# Exploring a minibinder's interface with a peptidylprolyl isomerase

The target was a peptidylprolyl isomerase from Campylobacterota, possibly a single domain of it.

Target sequence: MIKTLTTLGLAFMLTTGYLAAEAKSPAAIAGTVNDMEITVAEADKALNILTKGQKTWATLPEDAKKQLIEMMAPKKLAAVAAEKGLTAKEKEAAIAGFWMQKKMSSVGVSDDEAQTAYDKMVEAAKAAKSKQQIPPFEAAKNSIMMQLKQEKVVKELMKNAKIKLK

Starting binder sequence: SKIEKAERRFEKIEKSFRKTVKDLNKRIENVNKDDALSEELKEELRRFYRFMLIDAQQKFNKQEEEFLIEVAAIKLDQVIKNS

Here is the predicted structure of the unmutated complex.
């Protein structure tokens, strides 16, 4: 179980998307998987993480180049399989989930908003005599901000929604 | 081996995470069923336990990423050394 998850998880982590800020010249190609391209830029990003900046695609031995492409291949293959194998309802759910994450990245939450929400939650936990260990605010801050961003996105979506029961 | 050691370490992390999620979901269910709590207090407690779930998930995601990087780095380094 861990070996299968490790292979797929590595591919997904190593092949993070990026914006093509330099679309004026073609991206150099490190290799292909069923005609799907893996660019040198993608490979270099992965190598920066995996070798702590000590290797690039250009400095990598041939056997290691092949190993890297094989590590990155499962994500490319899974994207094709998912397009073919997901139902319309599953695709709808995936699109909504991805859009939510993307929208949350553009929503602002101030430190004061985070502190106020934290204080209310802690007050409620104390009032209910919760036995849950509560992290200090600075350790909790990013998680609280993520929750508040999600709440703000939902509130905005609901603001103009017309809801009727049948 | 280094990979086996990393795998055993991560297995413990994953089991601990699953227990935390199960416990927090149970606490949310208990809040929903507790007739002694005002609806206002229920709402803030649900927010509190949802915050705890988000926090646990973020910590696990970081630990999982670190594990996957560790294993990939070990494997790649072995191939580099044998080239």
């Amino acid at each position: 179980m861990i070996k299968t998850l490790t292979t797929l998880g590595l591919a997904f982590m190593l092949t993070t998307g990026y914006l093509a800020a330099e679309a004026k010249s073609p991206a150099a190609i490190a290799g292909t998987v069923n005609d799907m391209e893996i660019t040198v830029a993608e490979a270099d990003k992965a190598l920066n993480i995996l070798t702590k900046g000590q290797k690039t695609w250009a400095t990598l031995p041939e056997d290691a180049k092949k190993q890297l492409i094989e590590m990155m291949a499962p994500k490319k293959l899974a994207a094709v399989a998912a397009e073919k194998g997901l139902t319309a309802k599953e695709k709808e759910a995936a699109i909504a989930g991805f859009w939510m994450q993307k929208k949350m990245s553009s929503v602002g939450v101030s430190d004061d908003e985070a502190q106020t929400a934290y204080d209310k939650m802690v007050e409620a936990a104390k009032a209910a005599k919760s036995k849950q260990q509560i992290p200090p605010f600075e350790a909790a801050k990013n998680s609280i901000m993520m929750q508040l961003k999600q709440e703000k996105v939902v509130k905005e979506l609901m603001k103009n929604a017309k809801i009727k029961l049948k | 081996s280094k990979i086996e050691k990393a795998e055993r370490r991560f297995e413990k992390i994953e089991k601990s995470f699953r227990k935390t999620v199960k416990d927090l979901n149970k606490r949310i269910e208990n809040v929903n069923k507790d007739d002694a709590l005002s609806e206002e207090l229920k709402e803030e407690l649900r927010r509190f336990y949802r915050f705890m779930l988000i926090d646990a998930q973020q910590k696990f995601n970081k630990q999982e990423e670190e594990f996957l990087i560790e294993v990939a780095a070990i494997k790649l380094d072995q191939v580099i050394k044998n080239s």

The site had two mostly helical regions. One was largely nonpolar and included target L10, M13, L50, A64 and M71. The other combined target M121 and the helix around A140 to Q147 with the loop from K129 to P135. The binder, with 83 residues and two helices, spanned both with its second helix.

All structures and binding outcomes here were predicted by a model, and none was measured experimentally. Each design was compared with the best so far, called the reference. Substituted positions always belong to the binder, and the residues they touch belong to the target.

## 1. Positions 27 and 58

The first design changed R to K at position 27 and Q to M at position 58. R27, on the first helix, had hydrogen-bonded to Q132, while Q58, on the second, lay against M146. The calculation had no clear preference, so the starting design remained the reference. K27 kept the bond, and M58 added N142 and S143 without evident benefit.

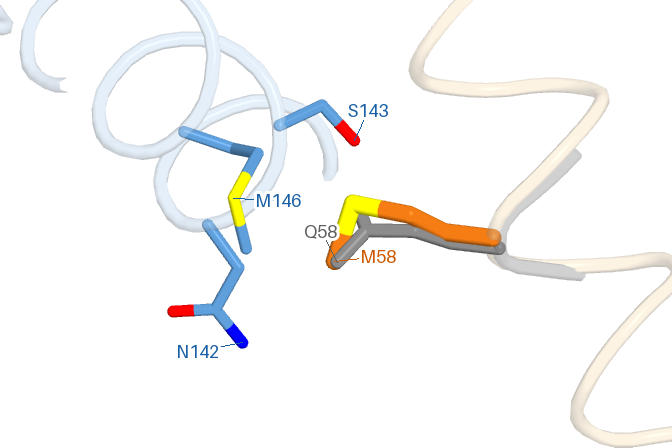
Q to M at position 58, with the old side chain gray, the new one orange, and target N142, S143 and M146 blue. Only one of the repeated predictions is pictured each time, with dashes for its possible hydrogen bonds; the description keeps to bonds found in a majority of the models.

## 2. Positions 67 and 69

Further along the second helix came F to Y at position 67 and I to V at position 69, which had touched I2 and I49, respectively. The pair was neither favored nor disfavored. Y67 only grazed T6, while V69 still reached I49, suggesting that a shorter branched side chain sufficed.

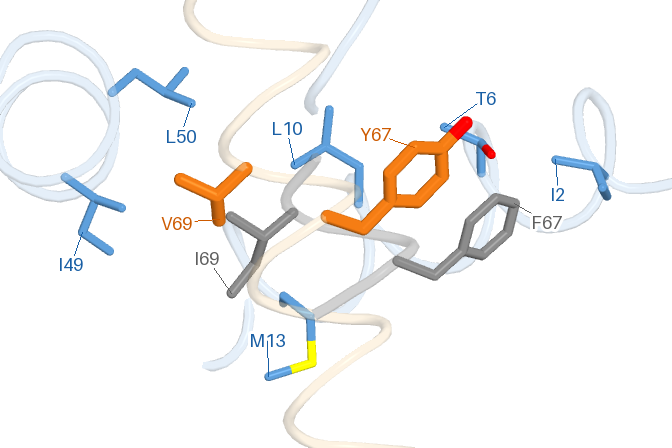
F to Y at position 67 and I to V at position 69, near target I2, T6 and I49.

## 3. Position 51

Changing F to D at position 51 replaced a ring that had contacted M121, P135, A140, S143 and I144, at a residue with a backbone hydrogen bond to Q147. The calculation favored this design, which became the reference.

D51 only brushed S143 and Q147, but binder R27, N30 and D34 gained contacts with target P135, Q132 and S130, respectively. Binder E44 lost its salt bridge to K120. Removing the bulky ring may have let the binder settle against the target's loop.

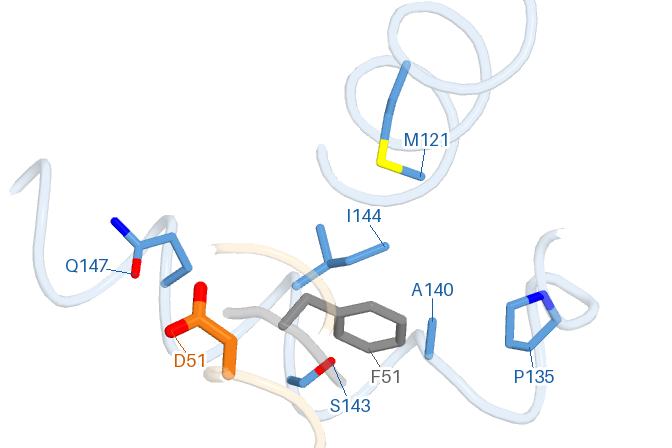
F to D at position 51, among target M121, P135, A140, S143, I144 and Q147.

## 4. Positions 10 and 68

This design combined F to Y at position 10 with L to D at position 68. F10 had touched I2, and L68 had covered L5, T6, G9, L10 and M13. It came out about level with the reference. Y10 made no lasting contact, D68 kept only L10, and binder Q58 gained a hydrogen bond to Q101. The leucine's broad coverage appeared dispensable.

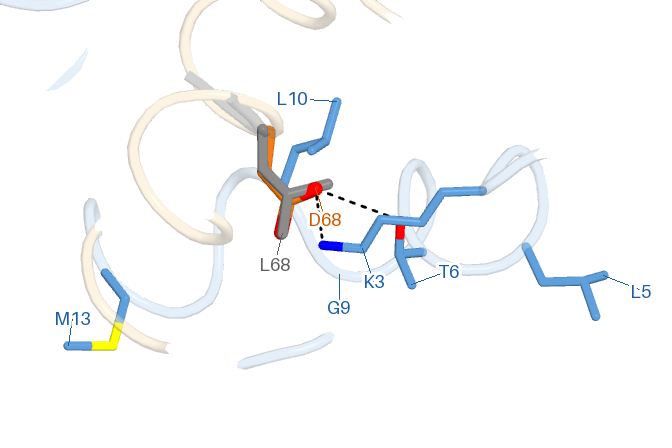
L to D at position 68, beside target L5, T6, G9, L10 and M13.

## 5. Positions 11 and 49

Next came E to L at position 11 and Y to T at position 49. E11 had skimmed I2, while Y49 rested on P135. The pair was disfavored by the calculation. Neither new residue held a steady contact, and binder M52 lost A139 and A140. Aromatic rings pack well against proline, so losing tyrosine was a plausible cause, though it was not tested alone.

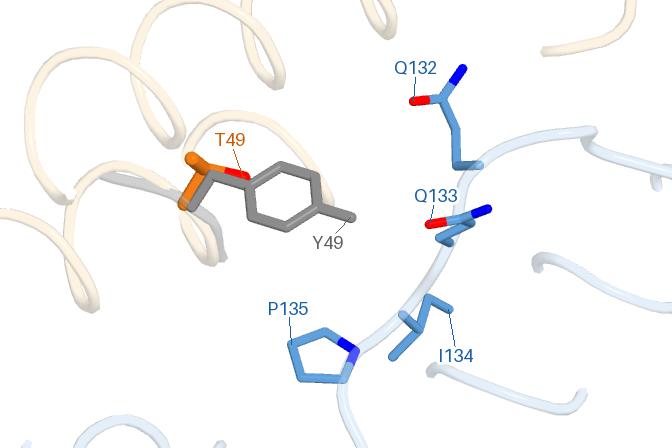
Y to T at position 49, beside target Q132 through P135.

## 6. Position 30

The substitution N to S at position 30 altered a residue with a backbone hydrogen bond to Q132. The prediction hardly moved. S30 kept that bond and added another to Q132, perhaps offset by a bond lost between binder D55 and target N142.

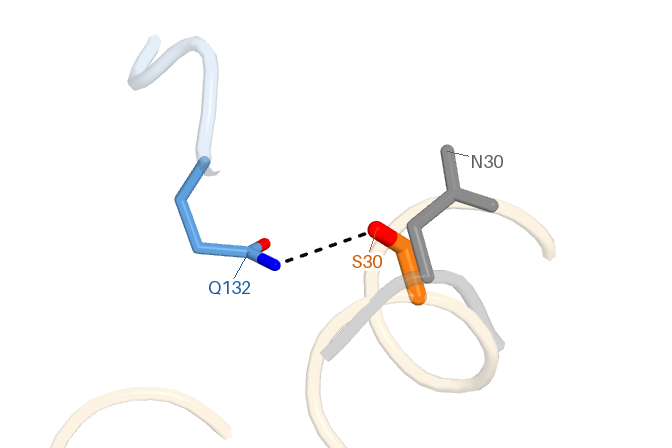
N to S at position 30, with target Q132.

## 7. Positions 49 and 83

Here Y to D at position 49 accompanied S to G at position 83, the binder's last residue. The originals had leaned on P135 and P61, respectively. The calculation disfavored the result. D49 hydrogen-bonded to Q132, and G83 scarcely reached P61. As in design 5, the missing ring may have mattered, although glycine could have contributed.

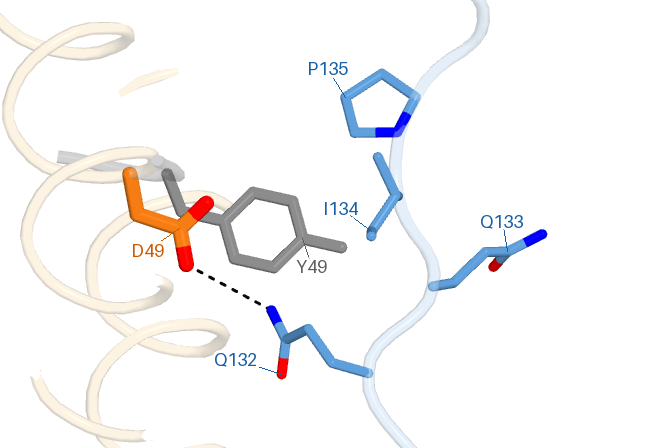
Y to D at position 49, alongside target Q132 through P135.

## 8. Position 76

With L to F at position 76, a ring replaced a leucine seated against L50, A64 and Q67. Neither version was clearly favored. F76 also reached target L47, T51, L60, L68 and M71, while binder A72 lost M71. The wider contacts did not explain the flat outcome.

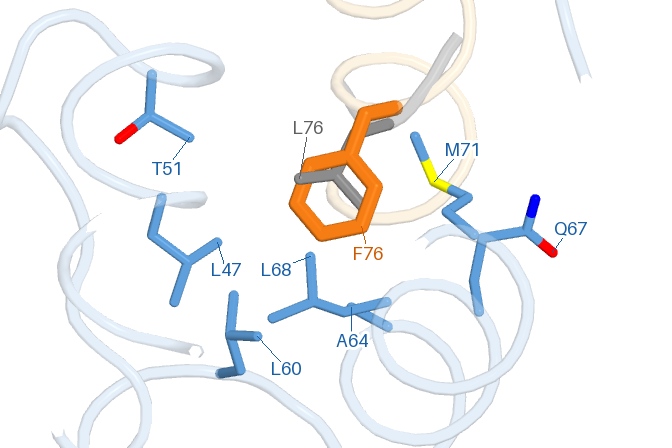
L to F at position 76, among target L47, T51, L60, A64, Q67, L68 and M71.

## 9. Positions 55 and 68

This design paired D to Y at position 55 with L to A at position 68. D55 had touched N142 and S143, hydrogen-bonding to the former, and L68 had covered the patch from L5 to M13. Favored by the calculation, both substitutions entered the reference.

Y55 kept the aspartate's contacts and added M146, while A68 touched only L10. Binder M52 gained S143, and binder I54 gained M146. Tyrosine may have suited this mixed surface by offering both a ring and a hydrogen bond, but neither substitution was isolated.

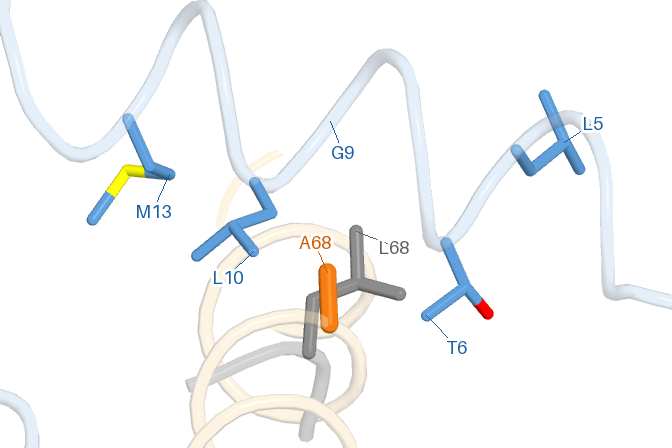
L to A at position 68, facing target L5, T6, G9, L10 and M13.

## 10. Position 54

The change of I to L at position 54 reshaped a side chain lying on M146. The calculation was indifferent. L54 kept that contact, as might be expected of an equally large nonpolar residue.

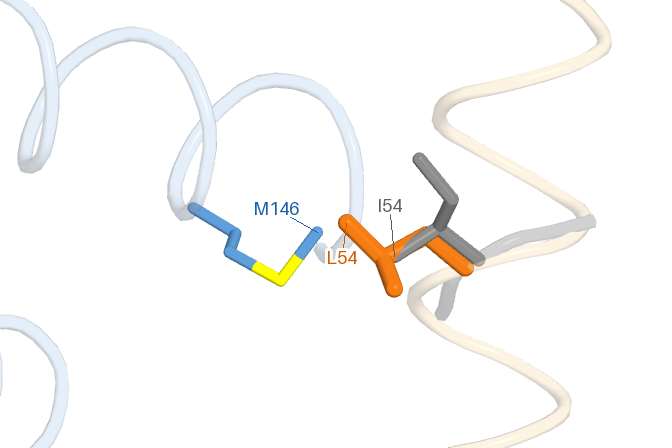
I to L at position 54, with target M146.

## 11. Position 64

Substituting E to R at position 64 reversed the charge of a residue that had just grazed L5. No preference emerged. R64 lay more fully against L5, but this contact apparently mattered little.

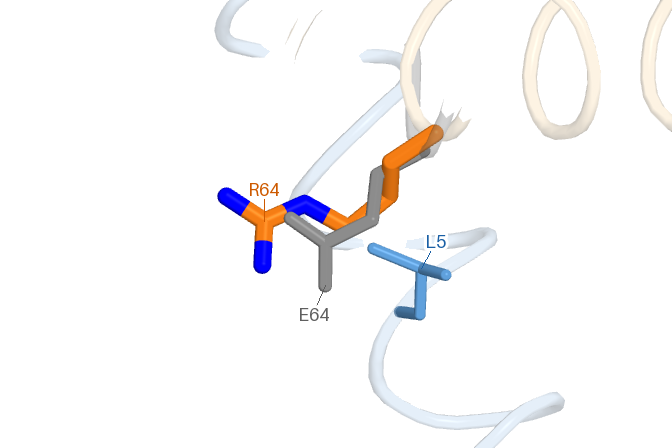
E to R at position 64, near target L5.

## 12. Position 47

Changing R to M at position 47 removed a charge that by then only brushed Q147. The design roughly matched the reference. M47 found no steady partner, suggesting that the position contributed little in this arrangement.

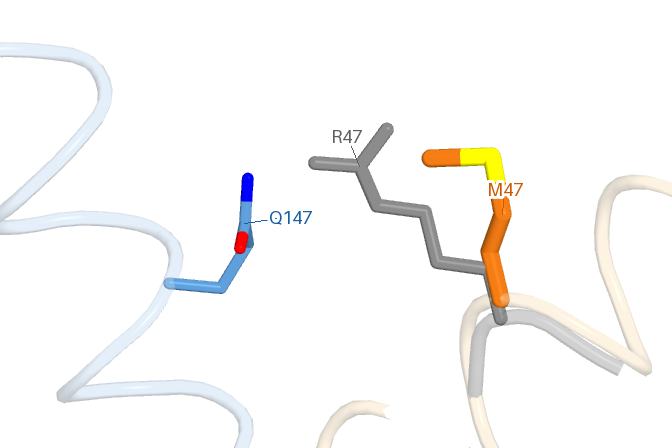
R to M at position 47, near target Q147.

## 13. Positions 48 and 54

Here F to Y at position 48 joined I to L at position 54. F48 had nestled among M121, I134, A140 and I144, and I54 had touched M146. This combination was disfavored. Y48 retained only M121 and I144, while L54 kept M146. Since the leucine alone had been neutral, the likely cause was tyrosine's hydroxyl, which is costly to bury in a nonpolar pocket.

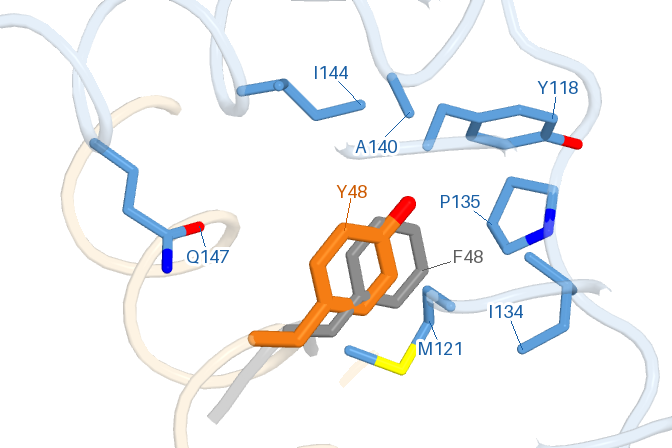
F to Y at position 48, among target M121, I134, A140 and I144.

## 14. Positions 48 and 73

The substitution F to Y at position 48 returned with A to S at position 73. F48 had occupied the same pocket, and A73 had rested on L50. The calculation disfavored this pair too. Y48 kept all four partners, and S73 hydrogen-bonded to the backbone of L50. This suggested a problem of polarity more than lost packing, though serine may have shared the cost.

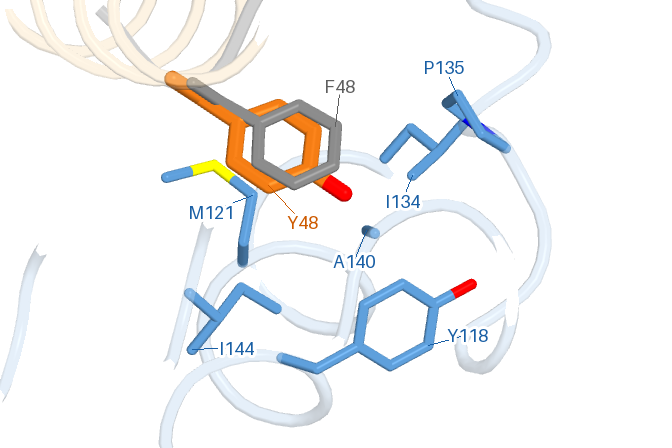
F to Y at position 48, with target Y118, M121, I134, P135, A140 and I144.

## 15. Position 72

With A to N at position 72, an amide replaced a small side chain touching L10 and M71. The outcome was essentially unchanged. N72 kept only M71, which binder L76 now also reached, possibly compensating.

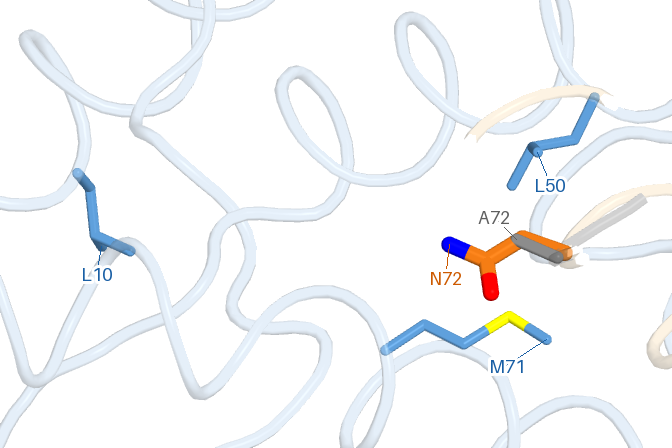
A to N at position 72, near target L10, L50 and M71.

## 16. Positions 27 and 51

This design made R to D at position 27 and D to V at position 51. R27 had bonded to the backbone of Q133 and touched P135, while D51 met Q147. The calculation leaned neither way.

The binder shifted, with D27 bonding to Q132 and V51 contacting M121, S143, I144 and Q147. Binder N30, V31 and D34 lost contacts with the target's loop, so gains and losses may have cancelled.

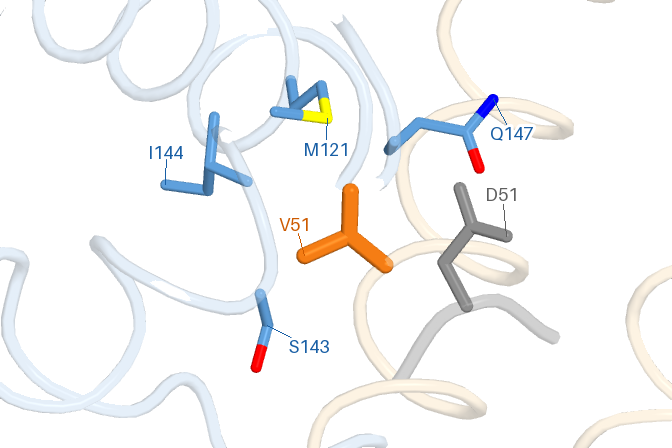
D to V at position 51, among target M121, S143, I144 and Q147.

## 17. Position 79

Changing V to A at position 79 shortened a side chain spanning D63, A64 and Q67. Predicted binding stayed about the same. A79 retained only A64, so the other contacts seemed expendable.

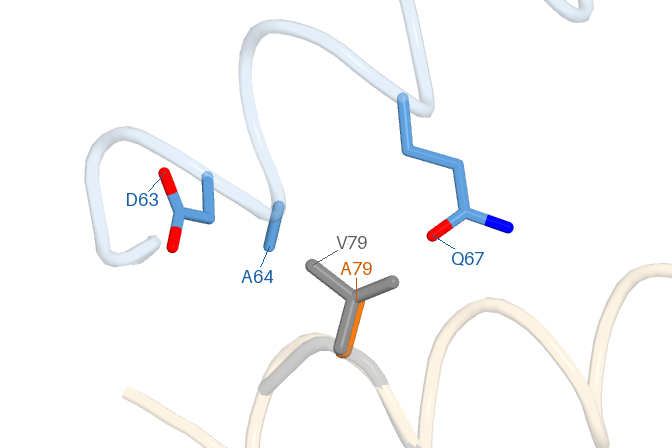
V to A at position 79, beside target D63, A64 and Q67.

## 18. Position 83

The substitution S to H at position 83 enlarged the residue resting on P61. It was neither favored nor disfavored. H83 kept P61 and hydrogen-bonded to D63, a bond perhaps worth little at a flexible chain end.

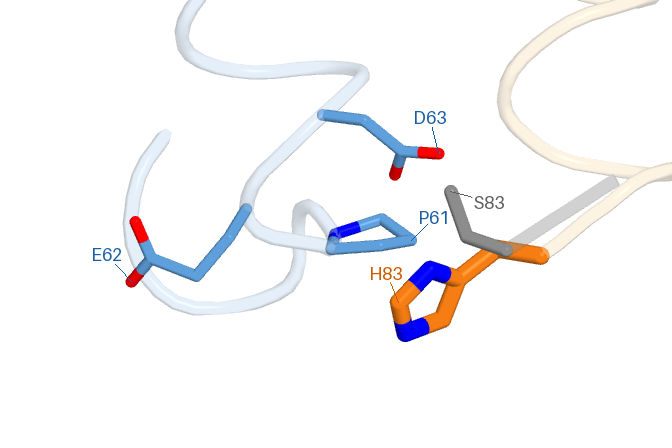
S to H at position 83, beside target P61, E62 and D63.

## What the target wanted from a binder

The best overall was design 9, which was favored over the start and had a confidently predicted interface. It carried F to D at position 51, D to Y at position 55 and L to A at position 68.

Final binder sequence: SKIEKAERRFEKIEKSFRKTVKDLNKRIENVNKDDALSEELKEELRRFYRDMLIYAQQKFNKQEEEFAIEVAAIKLDQVIKNS

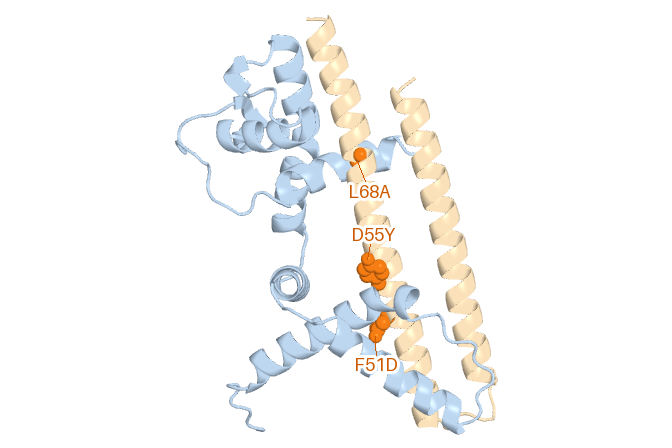
The final complex, with the target pale blue, the binder pale orange, and side chains that differ from the start as orange spheres.

The predictions favored phenylalanine at binder position 48, in the pocket of target M121, I134, A140 and I144, and designs keeping tyrosine at 49 against target P135. At 51 they preferred aspartate to phenylalanine, although valine's tolerance in a paired design suggested that charge was not essential. Tyrosine at 55 was favored together with alanine at 68, and either isoleucine or leucine served at 54.

Binder positions 27, 30 and 34 supplied hydrogen bonds to the target's loop. Nonpolar residues at 69, 72, 73, 76, 79 and 80 covered the other region, which tolerated several substitutions. The predictions argued against adding a hydroxyl at 48, probably against small polar residues at 49, and against assuming that more contacts make a better design.